# Side-chain mutations in a nanobody against an Actinokineospora carrier domain

The surface that this nanobody covered on its target, a carrier domain-containing protein from Actinokineospora, was built from helices and their connecting loops. A serine flanked by acidic residues lay at the start of one helix, and alanines and larger hydrophobic side chains spread out around it. The effect of each mutation on binding was judged by computer, so all structures and outcomes here are predictions, not measurements.

Target sequence: MCISHEIAGMVRQVAQSCGGQVPEIGPNATLEGDLRFDSVDLAALQAALARRFGPGVDLPAHVNSLPLEAIIGLTVADVVDHVRAAVAG

Starting nanobody: ELQLVESGGGLVQAGGSLTVSCAASGRIFSTYSMGWSRQAPGKERELVAVIGGSGKTWYADTVKGRFTISRDNAKNTLYLQMNSLKPEDTAMYYCAAFRGLALYPDYWGQGTQVTVSG

Modelled complex:
């Protein structure tokens, strides 16, 4: 629960730093399609995640391991699941 | 197809400044996020800075405030201005291009060496 809300907040902060309209951020919001994230946004999000949860969290490596369809559909919930797995290990 | 060629590396004294450049050949340069990574001997490659097509930027904490990434889409050129250089900045600097949500590059150059003495 707390990790999920923290990560959603980080995603919102990254999305807002671009000055654009930020759509509703639910667990099913996609980073690329809904939130318009690019590599700059991913770098900012990774920095925030690593600062909060430690260097074992490597979202870019996770994204690199996915097929294109999974990257396009990557959601806030998927980020949460990845962080939970990384901190639990 | 995007080809990337770095230049401008060299030997510089600690506290000094240096600009490295990356010339891109290809008609879609402006659609890529571009970045610089560096690799010091015996260390893993580290992402240093990224600049998006819109001009928004990200910097690693280790270089924030000292390094400035910029791009000139008309010239298909990426720059990294490095100020207040430290011996720890010594590394091979690689230009990279990223499509979409990736931070593992679609294209990268051969690198240019920056050596900071002193």
């Amino acid at each position: 629960m707390c990790i999920s809300h923290e990560i959603a907040g980080m995603v919102r902060q990254v999305a807002q730093s671009c000055g654009g309209q930020v759509p509703e951020i639910g667990p099913n919001a996609t980073l690329e399609g809904d939130l318009r994230f690019d590599s700059v946004d991913l770098a900012a999000l990774q920095a925030a995640l690593a600062r909060r949860f430690g260097p074992g969290v490597d979202l870019p490596a996770h994204v690199n391991s996915l097929p294109l369809e999974a990257i396009i559909g990557l959601t806030v919930a998927d980020v949460v699941d990845h962080v939970r797995a990384a901190v639990a290990g | 197809e995007l080809q990337l060629v770095e230049s401008g590396g060299g030997l510089v004294q600690a506290g000094g400044s240096l600009t490295v450049s990356c010339a891109a050949s290809g008609r879609i340069f402006s659609t890529y996020s571009m970045g610089w990574s560096r690799q010091a001997p015996g260390k893993e490659r580290e992402l240093v800075a990224v600049i998006g097509g819109s001009g928004k930027t990200w910097y690693a904490d280790t270089v924030k405030g000292r390094f400035t990434i910029s791009r000139d889409n008309a010239k298909n050129t990426l720059y990294l201005q490095m100020n207040s250089l430290k011996p720890e900045d010594t590394a091979m600097y690689y230009c990279a291009a990223f499509r979409g949500l990736a931070l593992y590059p679609d294209y990268w150059g051969q690198g240019t060496q920056v050596t900071v003495s002193g």

Residues are numbered sequentially along each chain, not by an antibody scheme. Each variant was compared with the reference, the best design up to that point, which at first was the starting nanobody.

## Phe98Leu

Replacing Phe98 in CDR3 with leucine was predicted to weaken binding. The phenylalanine had only grazed target Ser39, yet with leucine the nanobody could not be placed reliably on the target. So light a contact does not explain the loss, although the ring may have helped support the CDR3 loop.

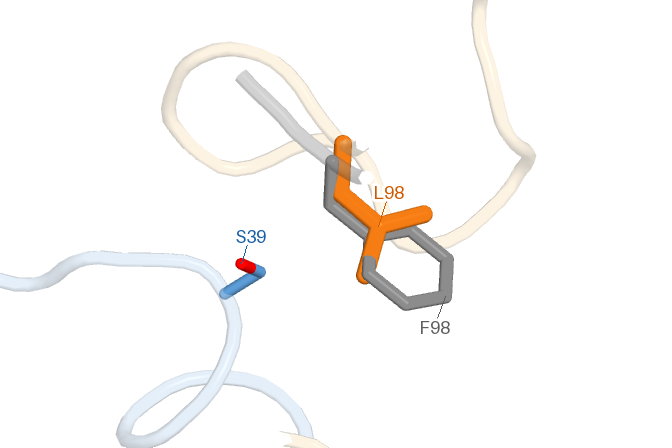
Phe98Leu beside target Ser39, with the old side chain in gray, the new one in orange and the target in blue. Throughout, dashed lines are the polar contacts of just the one model drawn; the text counts only contacts that most of the models share.

## Trp58Leu

The calculation strongly disfavored Trp58Leu in CDR2. Tryptophan had rested against target Ala43 and Ala44, whereas the leucine variant had no dependable binding pose. Alanines leave a helix face low and nonpolar, and a broad ring probably covered it better than a smaller, branched side chain could.

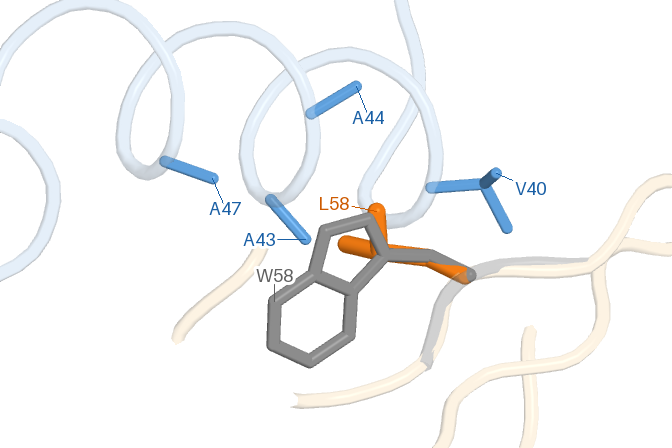
Trp58Leu laid onto the reference pose, with target Val40, Ala43, Ala44 and Ala47.

## Tyr104Pro

Proline in place of CDR3 Tyr104 was predicted to weaken binding greatly. The tyrosine had lain across target Pro60, Ala61 and Asn64, and without it the modelled complex became uncertain. Proline has little reach and restricts the backbone, either of which could have mattered.

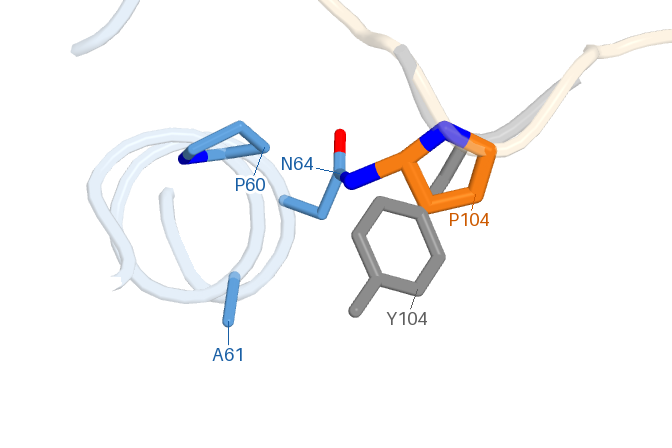
Tyr104Pro with target Pro60, Ala61 and Asn64.

## Phe98Tyr

Tyrosine at position 98 was predicted to strengthen binding. Where phenylalanine had scarcely reached target Ser39, tyrosine packed against it. Taken with the leucine result, this suggested that the position suited an aromatic ring, and that a hydroxyl extended it usefully toward a polar neighbor. The Phe98Tyr variant became the reference.

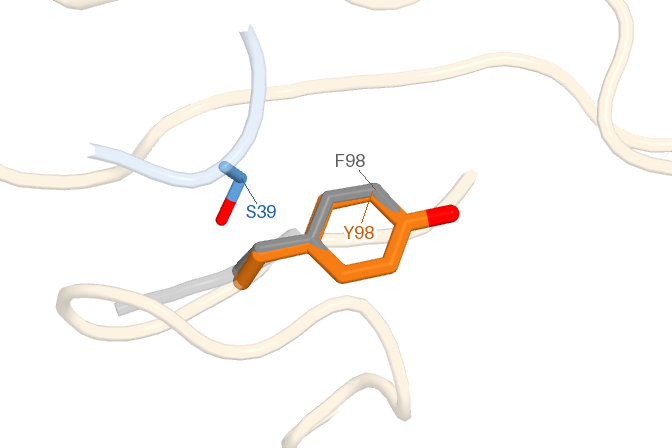
Phe98Tyr next to target Ser39.

## Trp58Phe

Added to the new reference, Trp58Phe was favored by the calculation. Tryptophan had packed against target Ala43 and Ala44 and, in this background, formed a hydrogen bond to the Ala43 backbone. Phenylalanine gave up that bond but kept both alanines and also reached Ala47. A better fit along the nonpolar helix face apparently outweighed the lost bond, and Trp58Phe/Phe98Tyr was carried forward as the reference.

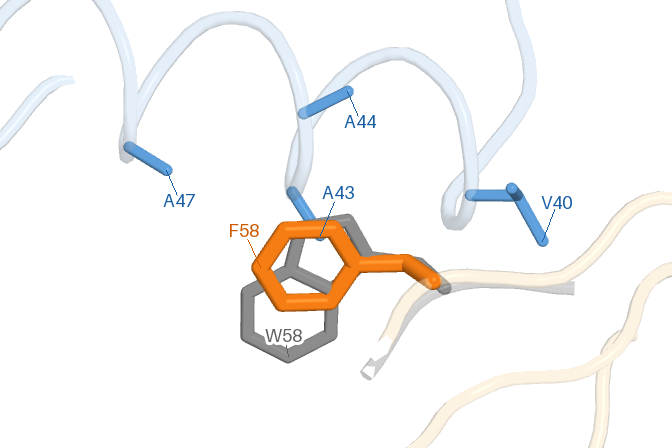
Trp58Phe against target Val40, Ala43, Ala44 and Ala47.

## Phe58Val

Predicted binding weakened sharply when the new Phe58 was changed to valine. The ring had spanned target Ala43, Ala44 and Ala47, while the valine variant yielded no trustworthy pose. Like leucine before it, valine probably lacked the flat surface needed to cover this stretch of helix.

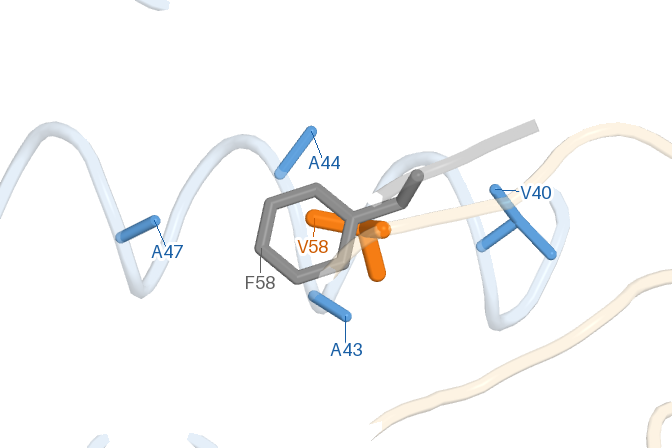
Phe58Val with target Val40, Ala43, Ala44 and Ala47.

## Leu101His

Leu101His, in CDR3, was heavily disfavored by the calculation. Leucine had nestled among target Leu31, Phe37, Leu42 and Ile71, and the histidine variant could not be positioned with confidence. Histidine carries ring nitrogens that need hydrogen-bonding partners, so burying it in this hydrophobic cluster would probably be costly.

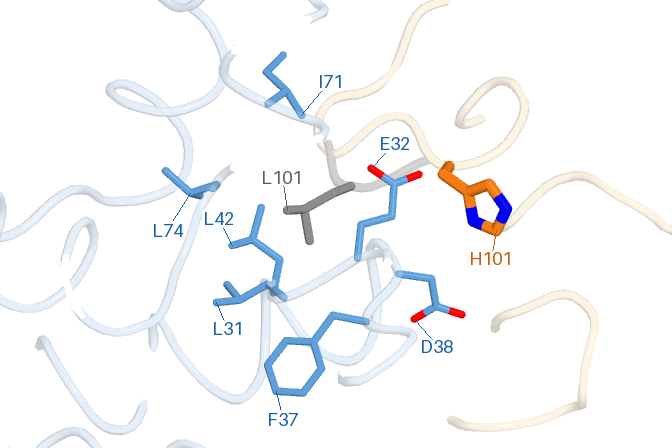
Leu101His laid onto the reference pose, with target Leu31, Glu32, Phe37, Asp38, Leu42, Ile71 and Leu74.

## Val50Tyr

Exchanging Val50 of CDR2 for tyrosine was predicted to weaken binding by a wide margin. The valine had made a compact nonpolar contact with target Val40, and no reliable arrangement emerged with tyrosine. The likely reason was crowding, since a space that fits two valines together need not have room for an aromatic ring.

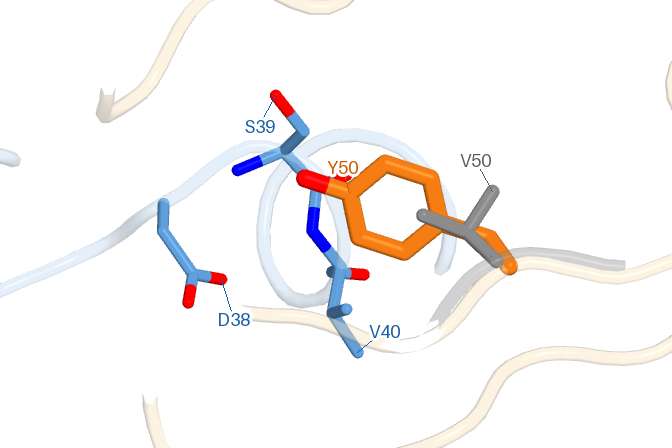
Val50Tyr superimposed on the reference pose, near target Asp38, Ser39 and Val40.

## Tyr104Pro in the Trp58Phe/Phe98Tyr background

Tyr104Pro was tried on the current reference, and the calculation strongly disfavored it. This time the pose was clear enough to read: proline retained contact with target Asn64 but lost the tyrosine's contacts with Pro60 and Ala61. That supported the idea that proline covered too little of the patch, a shortfall that the gains elsewhere did not make tolerable.

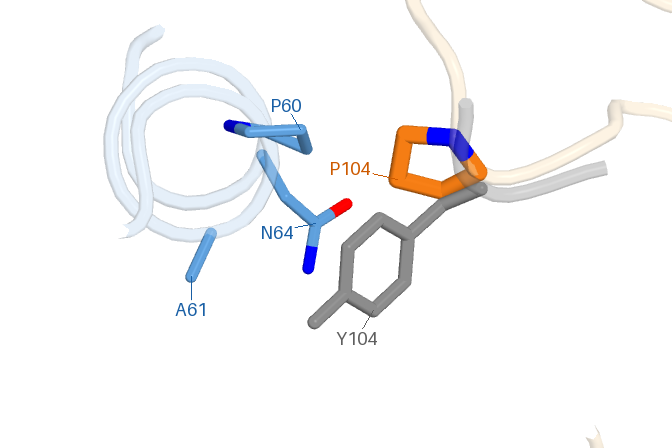
Tyr104Pro in this background, with target Pro60, Ala61 and Asn64.

## Ala102Ser

Serine in place of CDR3 Ala102 was predicted to strengthen binding greatly. Both residues made a hydrogen bond from their backbone to target Ser39, so the contacts did not account for the gain. The added hydroxyl may have steadied the loop or suited its polar surroundings. Trp58Phe/Phe98Tyr/Ala102Ser became the reference.

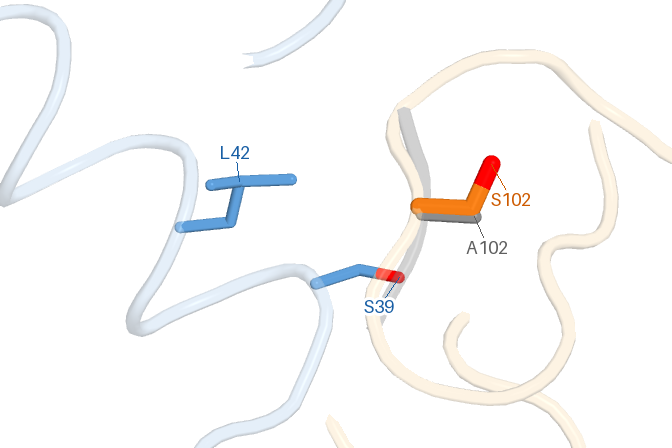
Ala102Ser near target Ser39 and Leu42.

## Gly100Leu

The calculation disfavored Gly100Leu in CDR3. Glycine had made a backbone hydrogen bond to target Ser39. Leucine instead touched target Glu32, Leu68 and Ile71, while its neighbor in the nanobody, Leu101, lost contact with target Leu31 and Leu42. The new side chain seems to have shifted the loop, showing how added packing can cost more valuable interactions nearby.

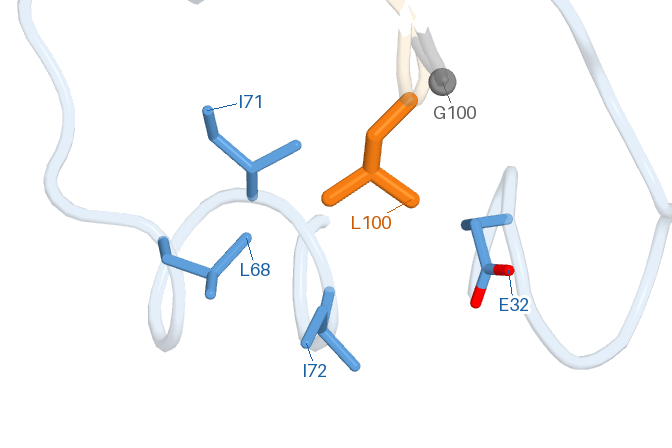
Gly100Leu with target Glu32, Leu68, Ile71 and Ile72.

## Gly52Leu

With leucine replacing Gly52 in CDR2, binding was predicted to be much weaker. Glycine had sat just within reach of target Asp38 and Val40, and the variant had no well-defined pose. A glycine with little contact can still matter because it takes up so little room, and here it probably let CDR2 approach the helix closely.

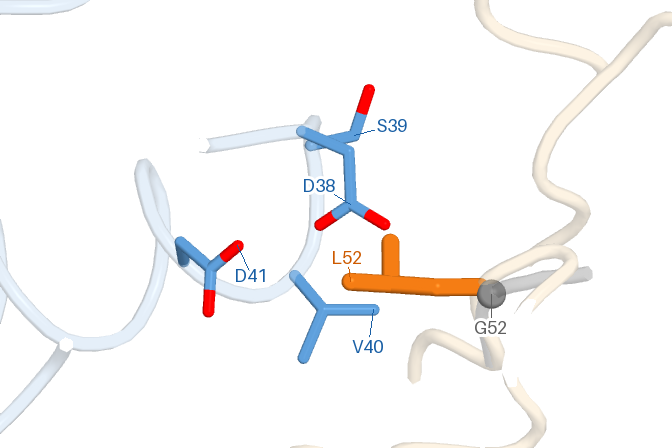
Gly52Leu laid onto the reference pose, beside target Asp38, Ser39, Val40 and Asp41.

## Tyr104Glu

Glutamate at position 104 was predicted to weaken binding. Like proline, it kept the contact with target Asn64 and lost those with Pro60 and Ala61. Because glutamate does not constrain the backbone as proline does, the shared loss pointed to the tyrosine ring itself as the useful feature against these nonpolar residues.

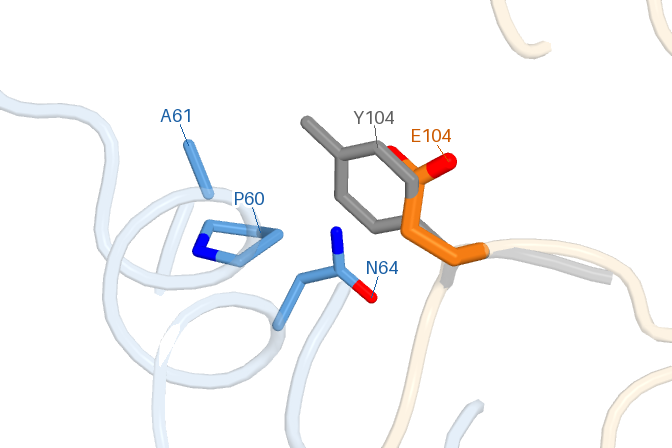
Tyr104Glu with target Pro60, Ala61 and Asn64.

## Leu103Trp

Changing CDR3 Leu103 to tryptophan was strongly disfavored by the calculation. Leucine had fitted between target Ser39, Leu42, Ala43 and Pro60, but tryptophan left the nanobody's placement in doubt. Both side chains are hydrophobic, so size and shape were the more likely problem.

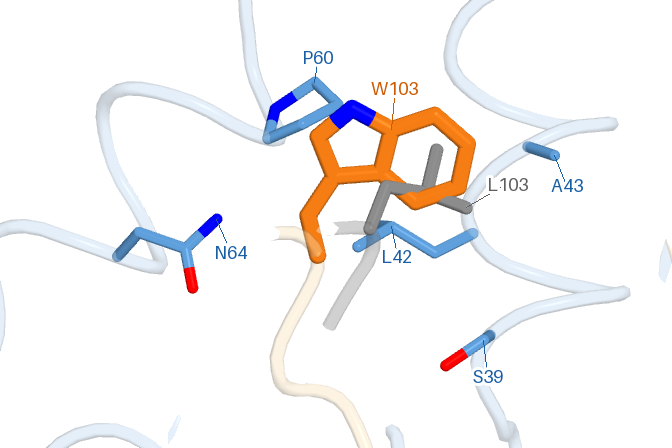
Leu103Trp among target Ser39, Leu42, Ala43, Pro60 and Asn64.

## Thr57Leu

Thr57Leu, in CDR2, left predicted binding about the same. Threonine and leucine each only brushed target Val40. The neighboring nanobody residue Lys56 gained packing against target Asp41, but this brought no clear benefit, and the reference kept its threonine.

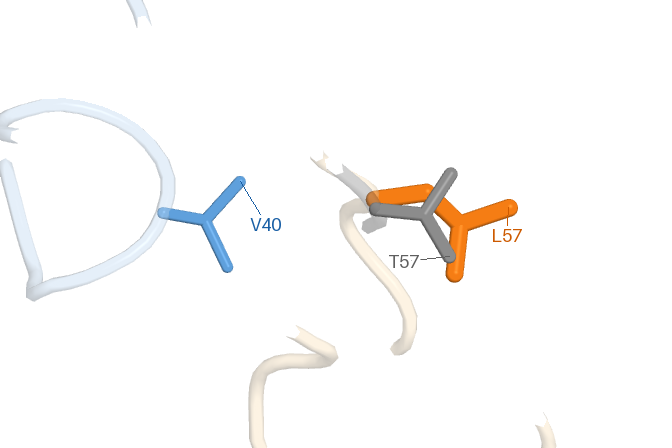
Thr57Leu near target Val40.

## Ser33Arg

Arginine in place of Ser33 in CDR1 was predicted to weaken binding severely. Serine had made only glancing contact with target Asp38 and Ser39, and the arginine variant gave no credible pose. A nearby aspartate might seem to invite a positive charge, but a salt bridge needs room to form, and arginine was probably too large for this spot.

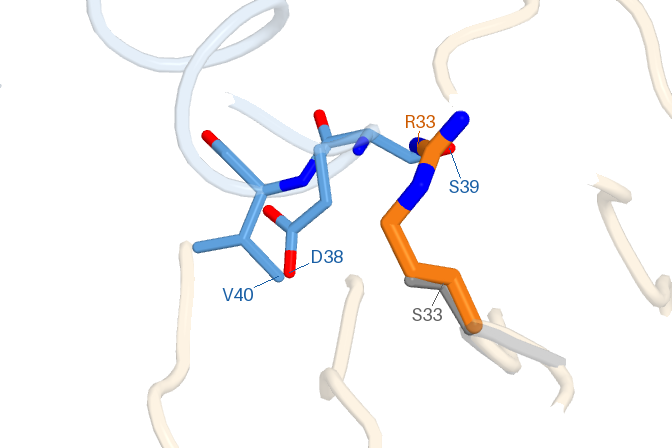
Ser33Arg superimposed on the reference pose, with target Asp38, Ser39 and Val40.

## Ser33Tyr

The calculation heavily disfavored tyrosine at the same position. Replacing the serine that had skirted target Asp38 and Ser39 again left the complex uncertain. A charged side chain and a neutral aromatic one had now fared alike, which suggested bulk as the common cause.

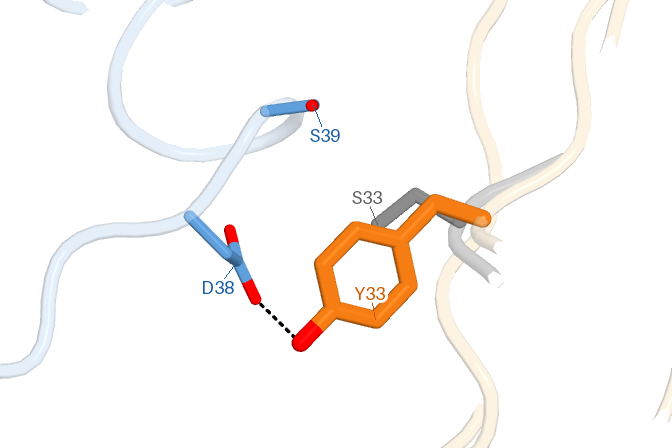
Ser33Tyr beside target Asp38 and Ser39.

## Phe58Tyr

Phe58Tyr was neither favored nor disfavored by the calculation. Tyrosine covered target Ala43, Ala44 and Ala47 just as phenylalanine had, and nanobody Val50 picked up a contact with target Ser39. The six-membered ring appeared to do the work, with the hydroxyl merely tolerated. Phenylalanine stayed in the reference.

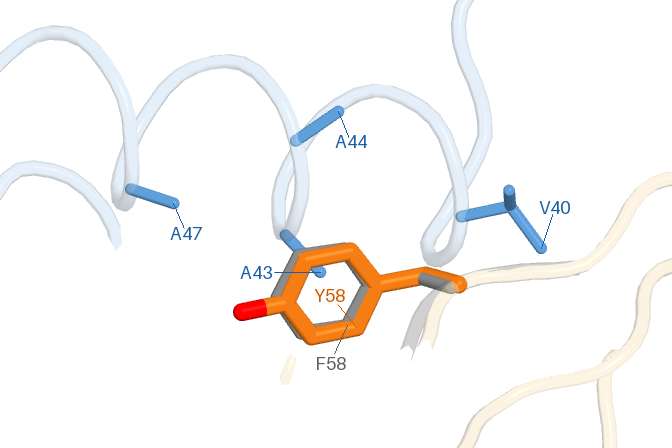
Phe58Tyr against target Val40, Ala43, Ala44 and Ala47.

## Thr57Lys

Lysine at position 57 made no appreciable difference to predicted binding, and it was not carried forward. Like threonine, it lay at the fringe of target Val40. With polar, hydrophobic and charged residues all faring similarly, this side chain probably contributed little to the interface.

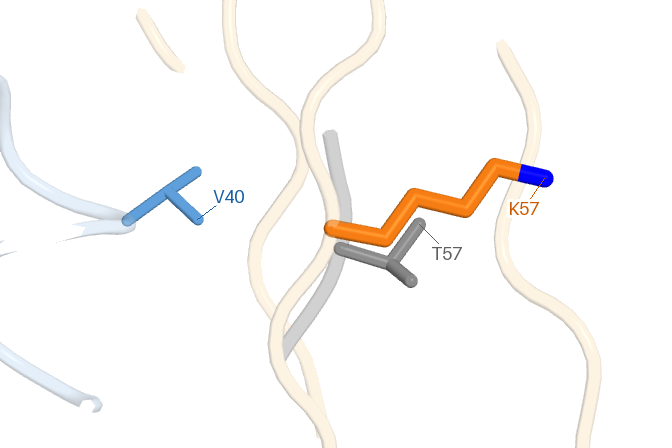
Thr57Lys near target Val40.

## The final design: Trp58Phe/Phe98Tyr/Ala102Ser

The best design of the series carried Trp58Phe/Phe98Tyr/Ala102Ser. It was predicted to bind far more strongly than the starting nanobody, and its interface was modelled with confidence.

Final sequence: ELQLVESGGGLVQAGGSLTVSCAASGRIFSTYSMGWSRQAPGKERELVAVIGGSGKTFYADTVKGRFTISRDNAKNTLYLQMNSLKPEDTAMYYCAAYRGLSLYPDYWGQGTQVTVSG

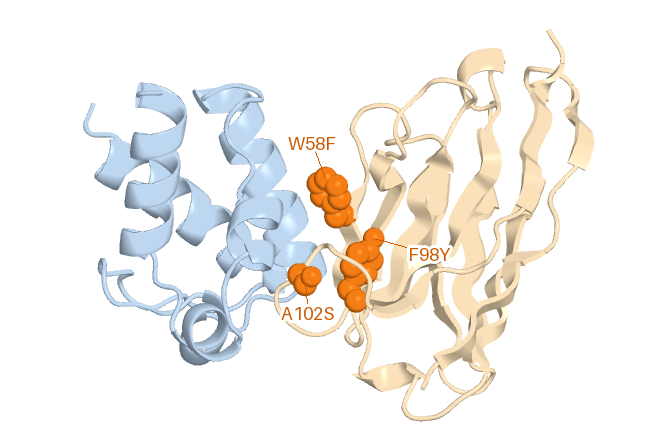
The whole final complex, with the target in pale blue, the nanobody in pale orange and the side chains of Phe58, Tyr98 and Ser102 as orange spheres.

## What this target wants from a binder

The predictions favored a CDR3 that combined hydrogen bonding at target Ser39 with well-fitted hydrophobic packing. Nanobody Gly100 and Ser102 bonded to that serine through their backbones, while Tyr98 packed against it. Leucine suited position 101, in the cluster of target Leu31, Phe37, Leu42 and Ile71, and also position 103, beside target Leu42, Ala43 and Pro60. Tyrosine was preferred at 104, where it covered target Pro60, Ala61 and Asn64.

In CDR2, the calculation favored phenylalanine or tyrosine at 58 over the target's alanine-rich helix face, and a compact valine at 50 against target Val40. The final model also held salt bridges from nanobody Lys56 to target Asp38 and Asp41, and from framework Asp61 to target Arg51, although no variant tested their importance. Position 57 tolerated varied chemistry without gain.

The predictions argued against bulky residues at nanobody positions 33, 50, 52 and 100, a larger residue such as tryptophan at 103, a polar ring at 101, and loss of the aromatic ring at 58, 98 or 104. They favored modest changes that refined the fit, such as an added hydroxyl or a trimmed ring, while leaving small residues where the loops came close to the target.